# Fitting a nanobody to a Campylobacter LprI domain protein

The site on this target, a lysozyme inhibitor LprI N-terminal domain-containing protein from Campylobacter, posed a problem of mixed chemistry. Its helices, strands and loops presented aliphatic and aromatic side chains interspersed with charged and polar ones. A binder had to cover the oily surface without leaving those polar groups cut off from both water and a bonding partner.

Target sequence: MKKIILTLSMLLTSTFAVDCDNAFIKAVVSMIDEPAPTRVDENSVITGATCENETLKTTFVINDSEDIKFSKFTKEQVDEFKRMQTEMLKEDFCSSKNPLIDKASWIYNYENGKNFTVINLTKEDCK

Starting nanobody sequence: QVQLQESGGGLVQPGGSLRLSCAASGFISGNSLMSWVRQAPGEGREWVSSIIVRRGKTYYDDSVKGRFTIARDNVKNTLYLLMDSLKSDDTAVYYCTTAEFIIRRGRAKWVWGQGTQVTVSS

This is the structural model for those sequences.
Amino acid sequence: MKKIILTLSMLLTSTFAVDCDNAFIKAVVSMIDEPAPTRVDENSVITGATCENETLKTTFVINDSEDIKFSKFTKEQVDEFKRMQTEMLKEDFCSSKNPLIDKASWIYNYENGKNFTVINLTKEDCK
Amino acid sequence: QVQLQESGGGLVQPGGSLRLSCAASGFISGNSLMSWVRQAPGEGREWVSSIIVRRGKTYYDDSVKGRFTIARDNVKNTLYLLMDSLKSDDTAVYYCTTAEFIIRRGRAKWVWGQGTQVTVSS
Repeated sequence: MKKIILTLSMLLTSTFAVDCDNAFIKAVVSMIDEPAPTRVDENSVITGATCENETLKTTFVINDSEDIKFSKFTKEQVDEFKRMQTEMLKEDFCSSKNPLIDKASWIYNYENGKNFTVINLTKEDCK
Repeated sequence: QVQLQESGGGLVQPGGSLRLSCAASGFISGNSLMSWVRQAPGEGREWVSSIIVRRGKTYYDDSVKGRFTIARDNVKNTLYLLMDSLKSDDTAVYYCTTAEFIIRRGRAKWVWGQGTQVTVSS
């Protein structure tokens, strides 16, 4: 009975799969959070992941390198980073190969803890 | 690019058992999440079970907990799903999938196999 009810609810609502108590969401969070901190490239480190308010959240620290000085970005350069990074993130987030995650945030902070930018996506952004 | 190929599906009676295999060709990083996802005709995809490759930590949907076991052989680069006490509503195509966080892009890349049919019928 419980399985049948949950199956029917999943067919009728798109937000059920993002429930933070869902074991799949916990598995995805663990995949990202447990190995953190994880060096991404010369400019960024993944510091963790959580699920909050039905949203999978991934947090980064952005650092300067010889090639890119993020600490010196103007507001316009931050906005352009956000635009470009959003388009890249949408490629997989909106893909038909990702039917299970409906809401996500990517939080980028400077080394000193100040926010650089935040990117938020929901499946509504894929339409 | 990683490729995944499932096998071991078939026709089985209720209460029976099956072992599904998913052979991976190509590198699977330790941070990868490998999963089984199933889809019955006319229904959406339903997550079944996952394992984190490096840690071996396992996760199960409540509907299969206690009946199914996910396991990985790192030497053979193969994921398994051991299914016991099969029921008619376990009938579906079972897909193997892996997600690796593509860090330069800050996203998970999902790779899927072609699926193997499991039919539970008397």

All structures and binding outcomes here were computed, and none was measured. Residues are numbered sequentially along each chain, not by an antibody numbering scheme.

## 1. p.Tyr59Arg and p.Ile103Leu

Combining p.Tyr59Arg in CDR2 with p.Ile103Leu in CDR3 gave a large predicted loss against the starting design, which was kept. Binder Tyr59 had rested against target Lys26 and Ala27 and hydrogen-bonded to Ser30, while binder Ile103 had met target Val40. The variant could not be placed reliably on the target, so it offered no new contacts to interpret, and this design alone could not separate the two replacements.

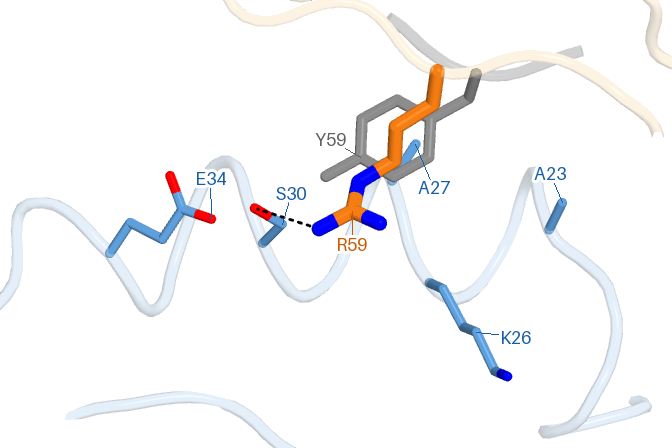
The p.Tyr59Arg replacement, with the old side chain in gray, the new one in orange, and target Ala23, Lys26, Ala27, Ser30 and Glu34 in blue. Here and below, any dashes link polar atoms that lie close in one sampled model; the text follows the consensus of the predictions, so the two can differ.

## 2. p.Ala108Leu

The CDR3 replacement p.Ala108Leu brought a predicted gain and was carried forward. Alanine had only grazed target Asp92, whereas leucine also reached lightly toward Val28, Met31, Ile32, Leu56 and Ile101. Binder Ile103 added a contact with target Thr38. The longer nonpolar side chain probably helped by partly occupying a hydrophobic space beyond the reach of a methyl group.

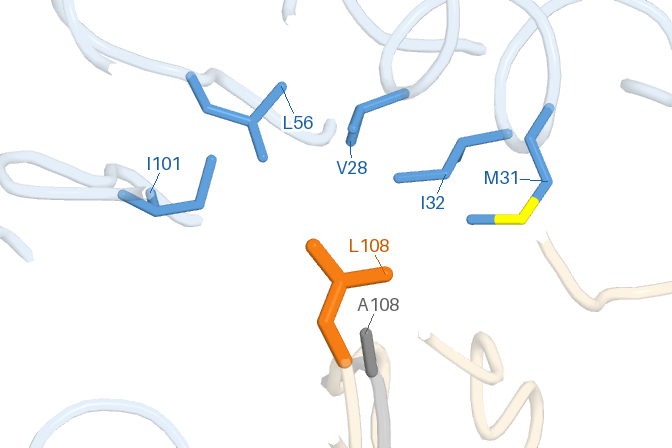
The p.Ala108Leu replacement among target Val28, Met31, Ile32, Leu56 and Ile101.

## 3. p.Tyr59Met

A predicted loss against the best design so far followed p.Tyr59Met in CDR2, so tyrosine stayed. Methionine still lay against target Ala27 but gave up the hydrogen bond to Ser30. New contacts from binder Ser35 to target Phe24 and binder Val37 to target Phe16 did not compensate. A flexible thioether was apparently a poor substitute for a rigid ring with a polar tip.

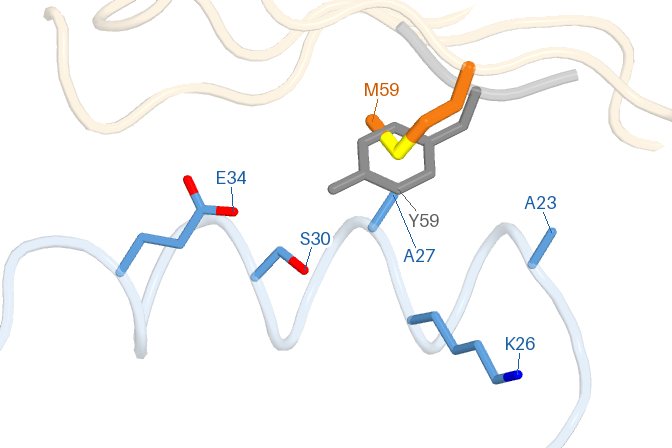
The p.Tyr59Met replacement beside target Ala23, Lys26, Ala27, Ser30 and Glu34.

## 4. p.Ser32Thr

In CDR1, p.Ser32Thr left the prediction essentially unchanged and was not adopted. Serine and threonine both merely brushed target Met31, so the extra methyl group seemed to have little to act on. A new contact between binder Arg107 and target Glu91 made no evident difference.

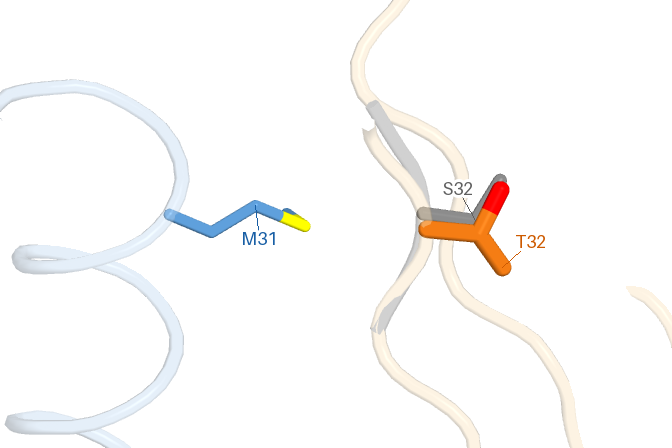
The p.Ser32Thr replacement next to target Met31.

## 5. p.Tyr59Ile

The design carrying p.Tyr59Ile showed a predicted loss and was set aside. Like methionine, isoleucine kept the contact with target Ala27 without bonding to Ser30. Elsewhere, binder Ile52 parted from target Ser30, binder Lys57 lost its salt bridge to target Glu34, and binder Arg107 left target Met88. Hydrophobic bulk alone again appeared insufficient at this position.

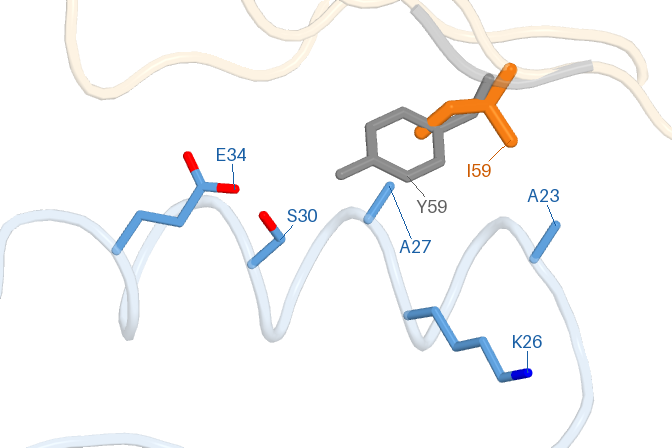
The p.Tyr59Ile replacement with target Ala23, Lys26, Ala27, Ser30 and Glu34.

## 6. p.Ser35Arg and p.Ile103Leu

Together, p.Ser35Arg in CDR1 and p.Ile103Leu in CDR3 produced a large predicted loss, and neither was kept. Binder Ser35 had sat just within reach of target Phe24, and binder Ile103 against target Thr38 and Val40. No dependable arrangement of the new complex emerged. A long, charged arginine may have crowded the interface, or leucine's different branching may have fitted the strand poorly, but neither replacement was tested alone.

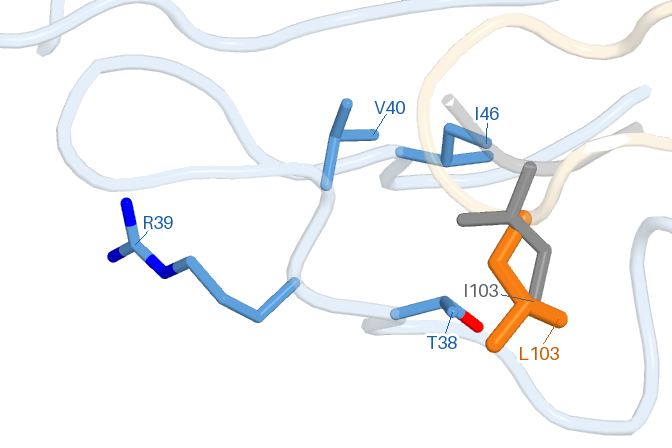
The p.Ile103Leu replacement, with the variant laid onto the earlier design's pose, beside target Thr38, Arg39, Val40 and Ile46.

## 7. p.Tyr59Arg

On its own, p.Tyr59Arg caused a large predicted loss and was dropped. The contacts did not explain this: arginine preserved both the contact with target Ala27 and the hydrogen bond to Ser30, and added Ala23 and Lys26. Binder Trp110 also gained target Pro99. Placing a positive charge near target Lys26 may have been costly, as may removing the ring. This replacement could therefore have been enough to account for the loss in design 1.

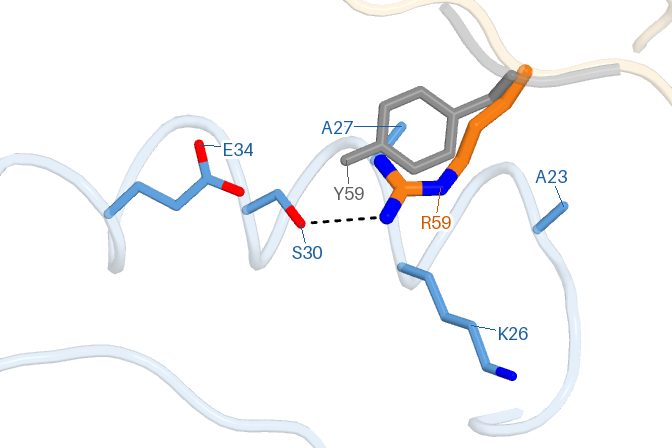
The p.Tyr59Arg replacement near target Ala23, Lys26, Ala27, Ser30 and Glu34.

## 8. p.Trp110Asp

With p.Trp110Asp in CDR3, predicted binding stayed about level, and the best design so far was retained. Tryptophan had covered target Phe24, Lys97, Asn98 and Leu100 and hydrogen-bonded to Asn98. Aspartate instead formed hydrogen bonds to target Ser96 and the backbone of Lys97.

Binder Trp47 picked up target Leu100 and binder Lys109 picked up target Asp92, while CDR2 lost links to target Ser30 and Glu34. The new interactions plausibly offset those surrendered, suggesting that this target loop could be engaged in more than one way.

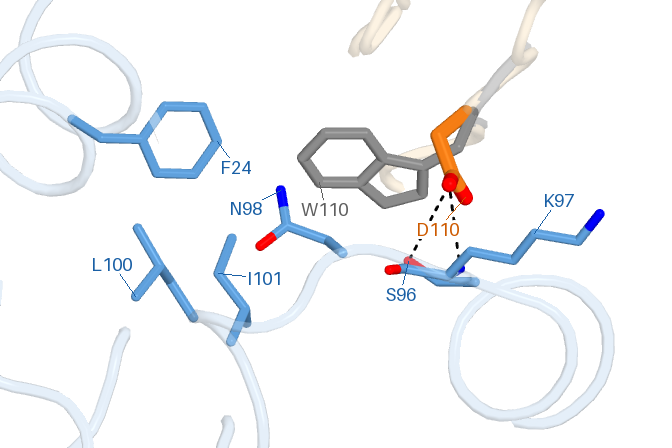
The p.Trp110Asp replacement among target Phe24, Ser96, Lys97, Asn98, Leu100 and Ile101.

## 9. p.Arg105Gly

The CDR3 replacement p.Arg105Gly yielded a large predicted gain and joined Leu108 in the best design so far. Arginine had leaned on target Met88; glycine lay in glancing contact with Phe60, Gln85, Met88, Leu89, Trp106 and Tyr108 of the target. Binder Ile103 reached target Ile46, although binder Arg107 lost its salt bridge to target Glu91.

Such light contacts hardly explained the size of the gain. Removing a bulky, charged side chain may have let the loop settle against this mostly nonpolar patch, helped by the wider range of backbone angles open to glycine.

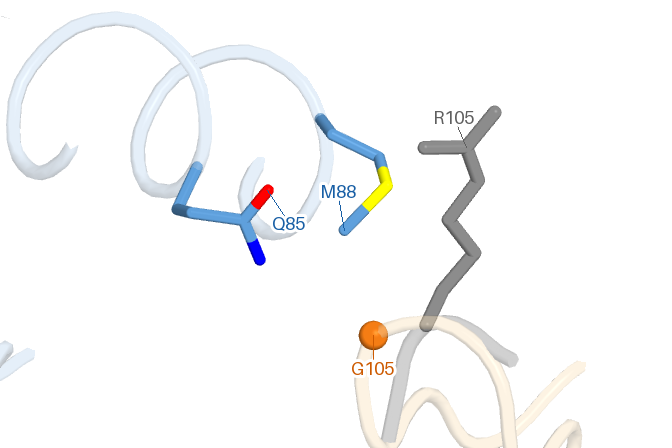
The p.Arg105Gly replacement beside target Gln85 and Met88.

## 10. p.Leu33Pro and p.Leu108Ile

Pairing p.Leu33Pro in CDR1 with p.Leu108Ile in CDR3 led to a large predicted loss, so both leucines stayed. Binder Leu33 had spanned target Phe24, Ala27, Val28 and Met31, of which proline retained only Ala27 and Met31. Binder Ile108, like the leucine before it, made only faint contacts. Binder Ile52 shifted from target Ser30 and Met31 to Ala27, and the salt bridge from binder Lys57 to target Glu34 disappeared. Proline's shorter reach and constrained backbone offered one explanation and isoleucine's branching another, but their effects could not be separated.

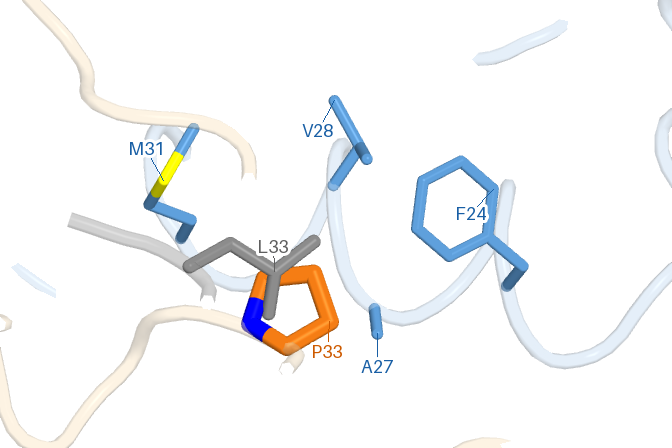
The p.Leu33Pro replacement with target Phe24, Ala27, Val28 and Met31.

## 11. p.Ile103Met

A predicted loss came with p.Ile103Met in CDR3, and isoleucine was retained. It had fitted against target Thr38, Val40 and Ile46, whereas methionine missed Val40. A compact side chain branched near the backbone probably matched these strand residues better than a longer, flexible one.

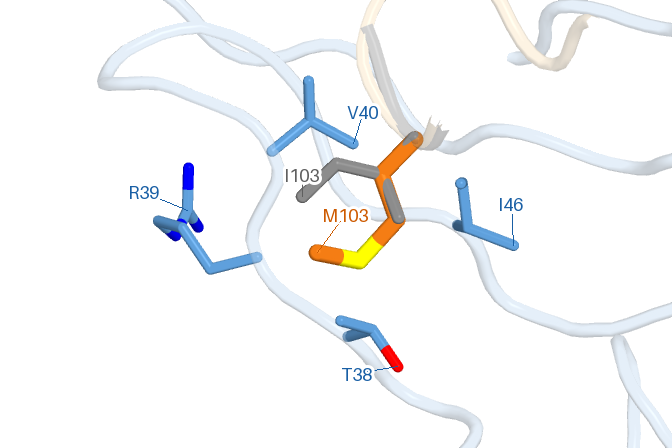
The p.Ile103Met replacement beside target Thr38, Arg39, Val40 and Ile46.

## 12. p.Ser32Thr and p.Ala99Leu

Combining p.Ser32Thr in CDR1 with p.Ala99Leu in CDR3 gave a predicted gain, and both were carried forward. Binder Thr32 skimmed target Met31 as serine had. Binder Ala99 had also just reached that methionine, but leucine settled against target Phe24.

Binder Phe101 and Leu108 gained contacts with target Thr58 and Val28, respectively, and binder Trp110 hydrogen-bonded to target Asn98. Binder Leu33 lost target Val28, and binder Lys57 its salt bridge to target Glu34. Fuller hydrophobic packing was a plausible cause of the gain, since p.Ser32Thr had been neutral in an earlier background, but p.Ala99Leu was never tested alone.

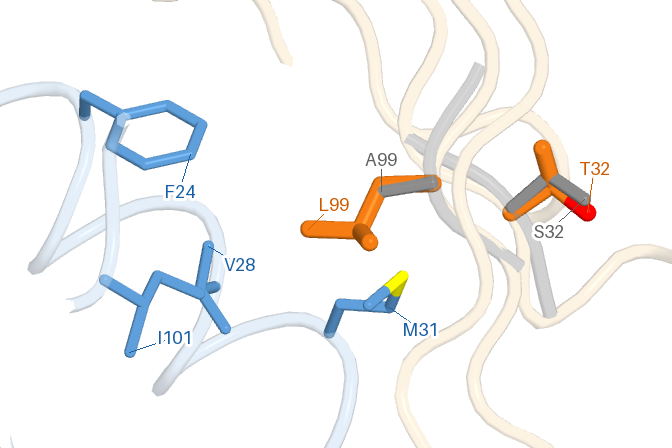
The p.Ala99Leu and p.Ser32Thr replacements with target Phe24, Val28, Met31 and Ile101.

## 13. p.Phe101Met

In CDR3, p.Phe101Met resulted in a predicted loss and was not kept. Phenylalanine had contacted target Ile32, Ile46 and Thr58; methionine held the first two only. Although binder Leu33 regained target Val28, binder Ile103 lost target Ile46. The salt bridge from binder Arg104 to target Asp41 also went, as did the backbone hydrogen bond from binder Gly106 to target Trp106. The ring may have braced the surrounding loop as well as covering nonpolar surface.

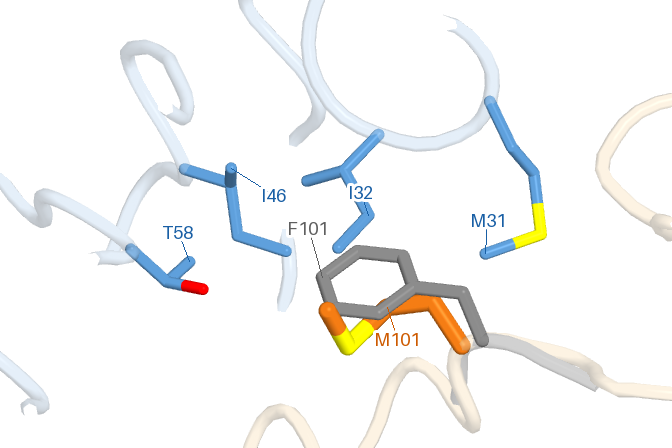
The p.Phe101Met replacement among target Met31, Ile32, Ile46 and Thr58.

## 14. p.Trp110Ser

The design with p.Trp110Ser registered a predicted loss, leaving tryptophan in place. Its broad contact with target Phe24, Lys97, Asn98 and Leu100 shrank to a faint touch on Ser96 and Lys97. In the binder's framework, Trp112 lost its hydrogen bond to the backbone of target Lys97, and Arg45 came close to that like-charged lysine. CDR3 also lost links to target Thr58 and Asp41. Unlike aspartate in the earlier background, serine made no new hydrogen bonds, which may explain the different outcomes.

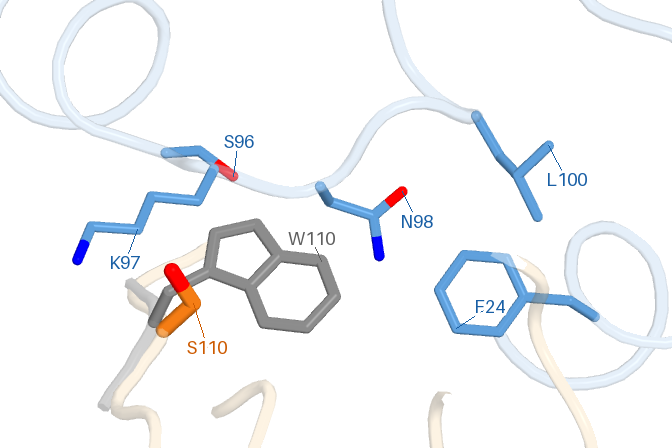
The p.Trp110Ser replacement near target Phe24, Ser96, Lys97, Asn98 and Leu100.

## 15. p.Gly106Val

Introducing p.Gly106Val into CDR3 brought a predicted loss, and glycine stayed. Valine gained contacts with target Val40 and Phe60 but forfeited glycine's backbone hydrogen bond to target Trp106. Binder Leu108 made a new backbone hydrogen bond to target Asp92, yet binder Phe101, Ile103 and Arg104 lost target Thr58, Ile46 and Asp41, respectively. The branched side chain probably won its own contacts at the cost of displacing its neighbors.

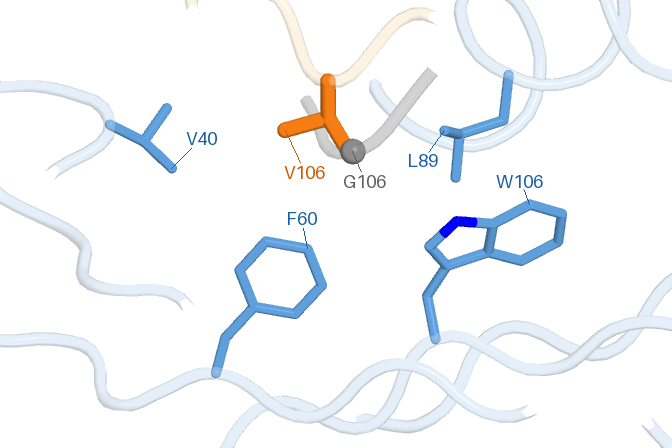
The p.Gly106Val replacement among target Val40, Phe60, Leu89 and Trp106.

## The best design and what the target favored

Design 12 ranked highest overall. It carried p.Ser32Thr, p.Ala99Leu, p.Arg105Gly and p.Ala108Leu, and showed a large predicted gain over the starting design, with a confidently modelled interface.

Final nanobody sequence: QVQLQESGGGLVQPGGSLRLSCAASGFISGNTLMSWVRQAPGEGREWVSSIIVRRGKTYYDDSVKGRFTIARDNVKNTLYLLMDSLKSDDTAVYYCTTLEFIIRGGRLKWVWGQGTQVTVSS

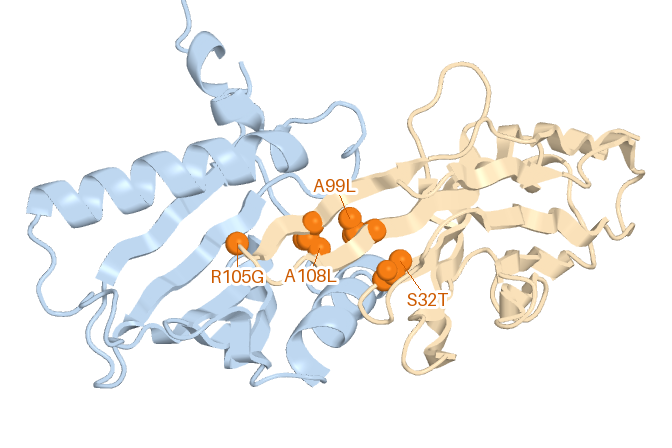
The whole final complex, with the target in pale blue, the binder in pale orange and the side chains that differ from the start as orange spheres.

The predictions favored a largely hydrophobic CDR3, with bulk in specific places. Binder Leu99 and Leu108, together with Leu33 of CDR1, covered the target helix around Phe24, Val28 and Met31. An aromatic ring at binder position 101 and a branched isoleucine at 103 suited the surface around target Ile46 better than methionine did. Glycine was preferred over arginine at binder position 105 and over valine at 106, where the loop appeared to need room.

Around this core, the predictions favored tyrosine at binder position 59, combining a ring with a hydrogen bond to target Ser30. Binder position 110 seemed to need a firm hold on the loop around target Lys97, through either tryptophan's broad surface or aspartate's hydrogen bonds. Binder Arg55, Arg104 and Arg107 paired with target Glu34, Asp41 and Asp92, and framework Trp47 and Trp112 extended the interface, though none of these was varied.

The single replacements to avoid, by these predictions, were methionine, isoleucine and especially arginine at binder position 59, methionine at 101 or 103, valine at 106 and serine at 110. Binder Pro33 with Ile108, and Arg35 with Leu103, were strongly disfavored as pairs, with the share of each member unresolved.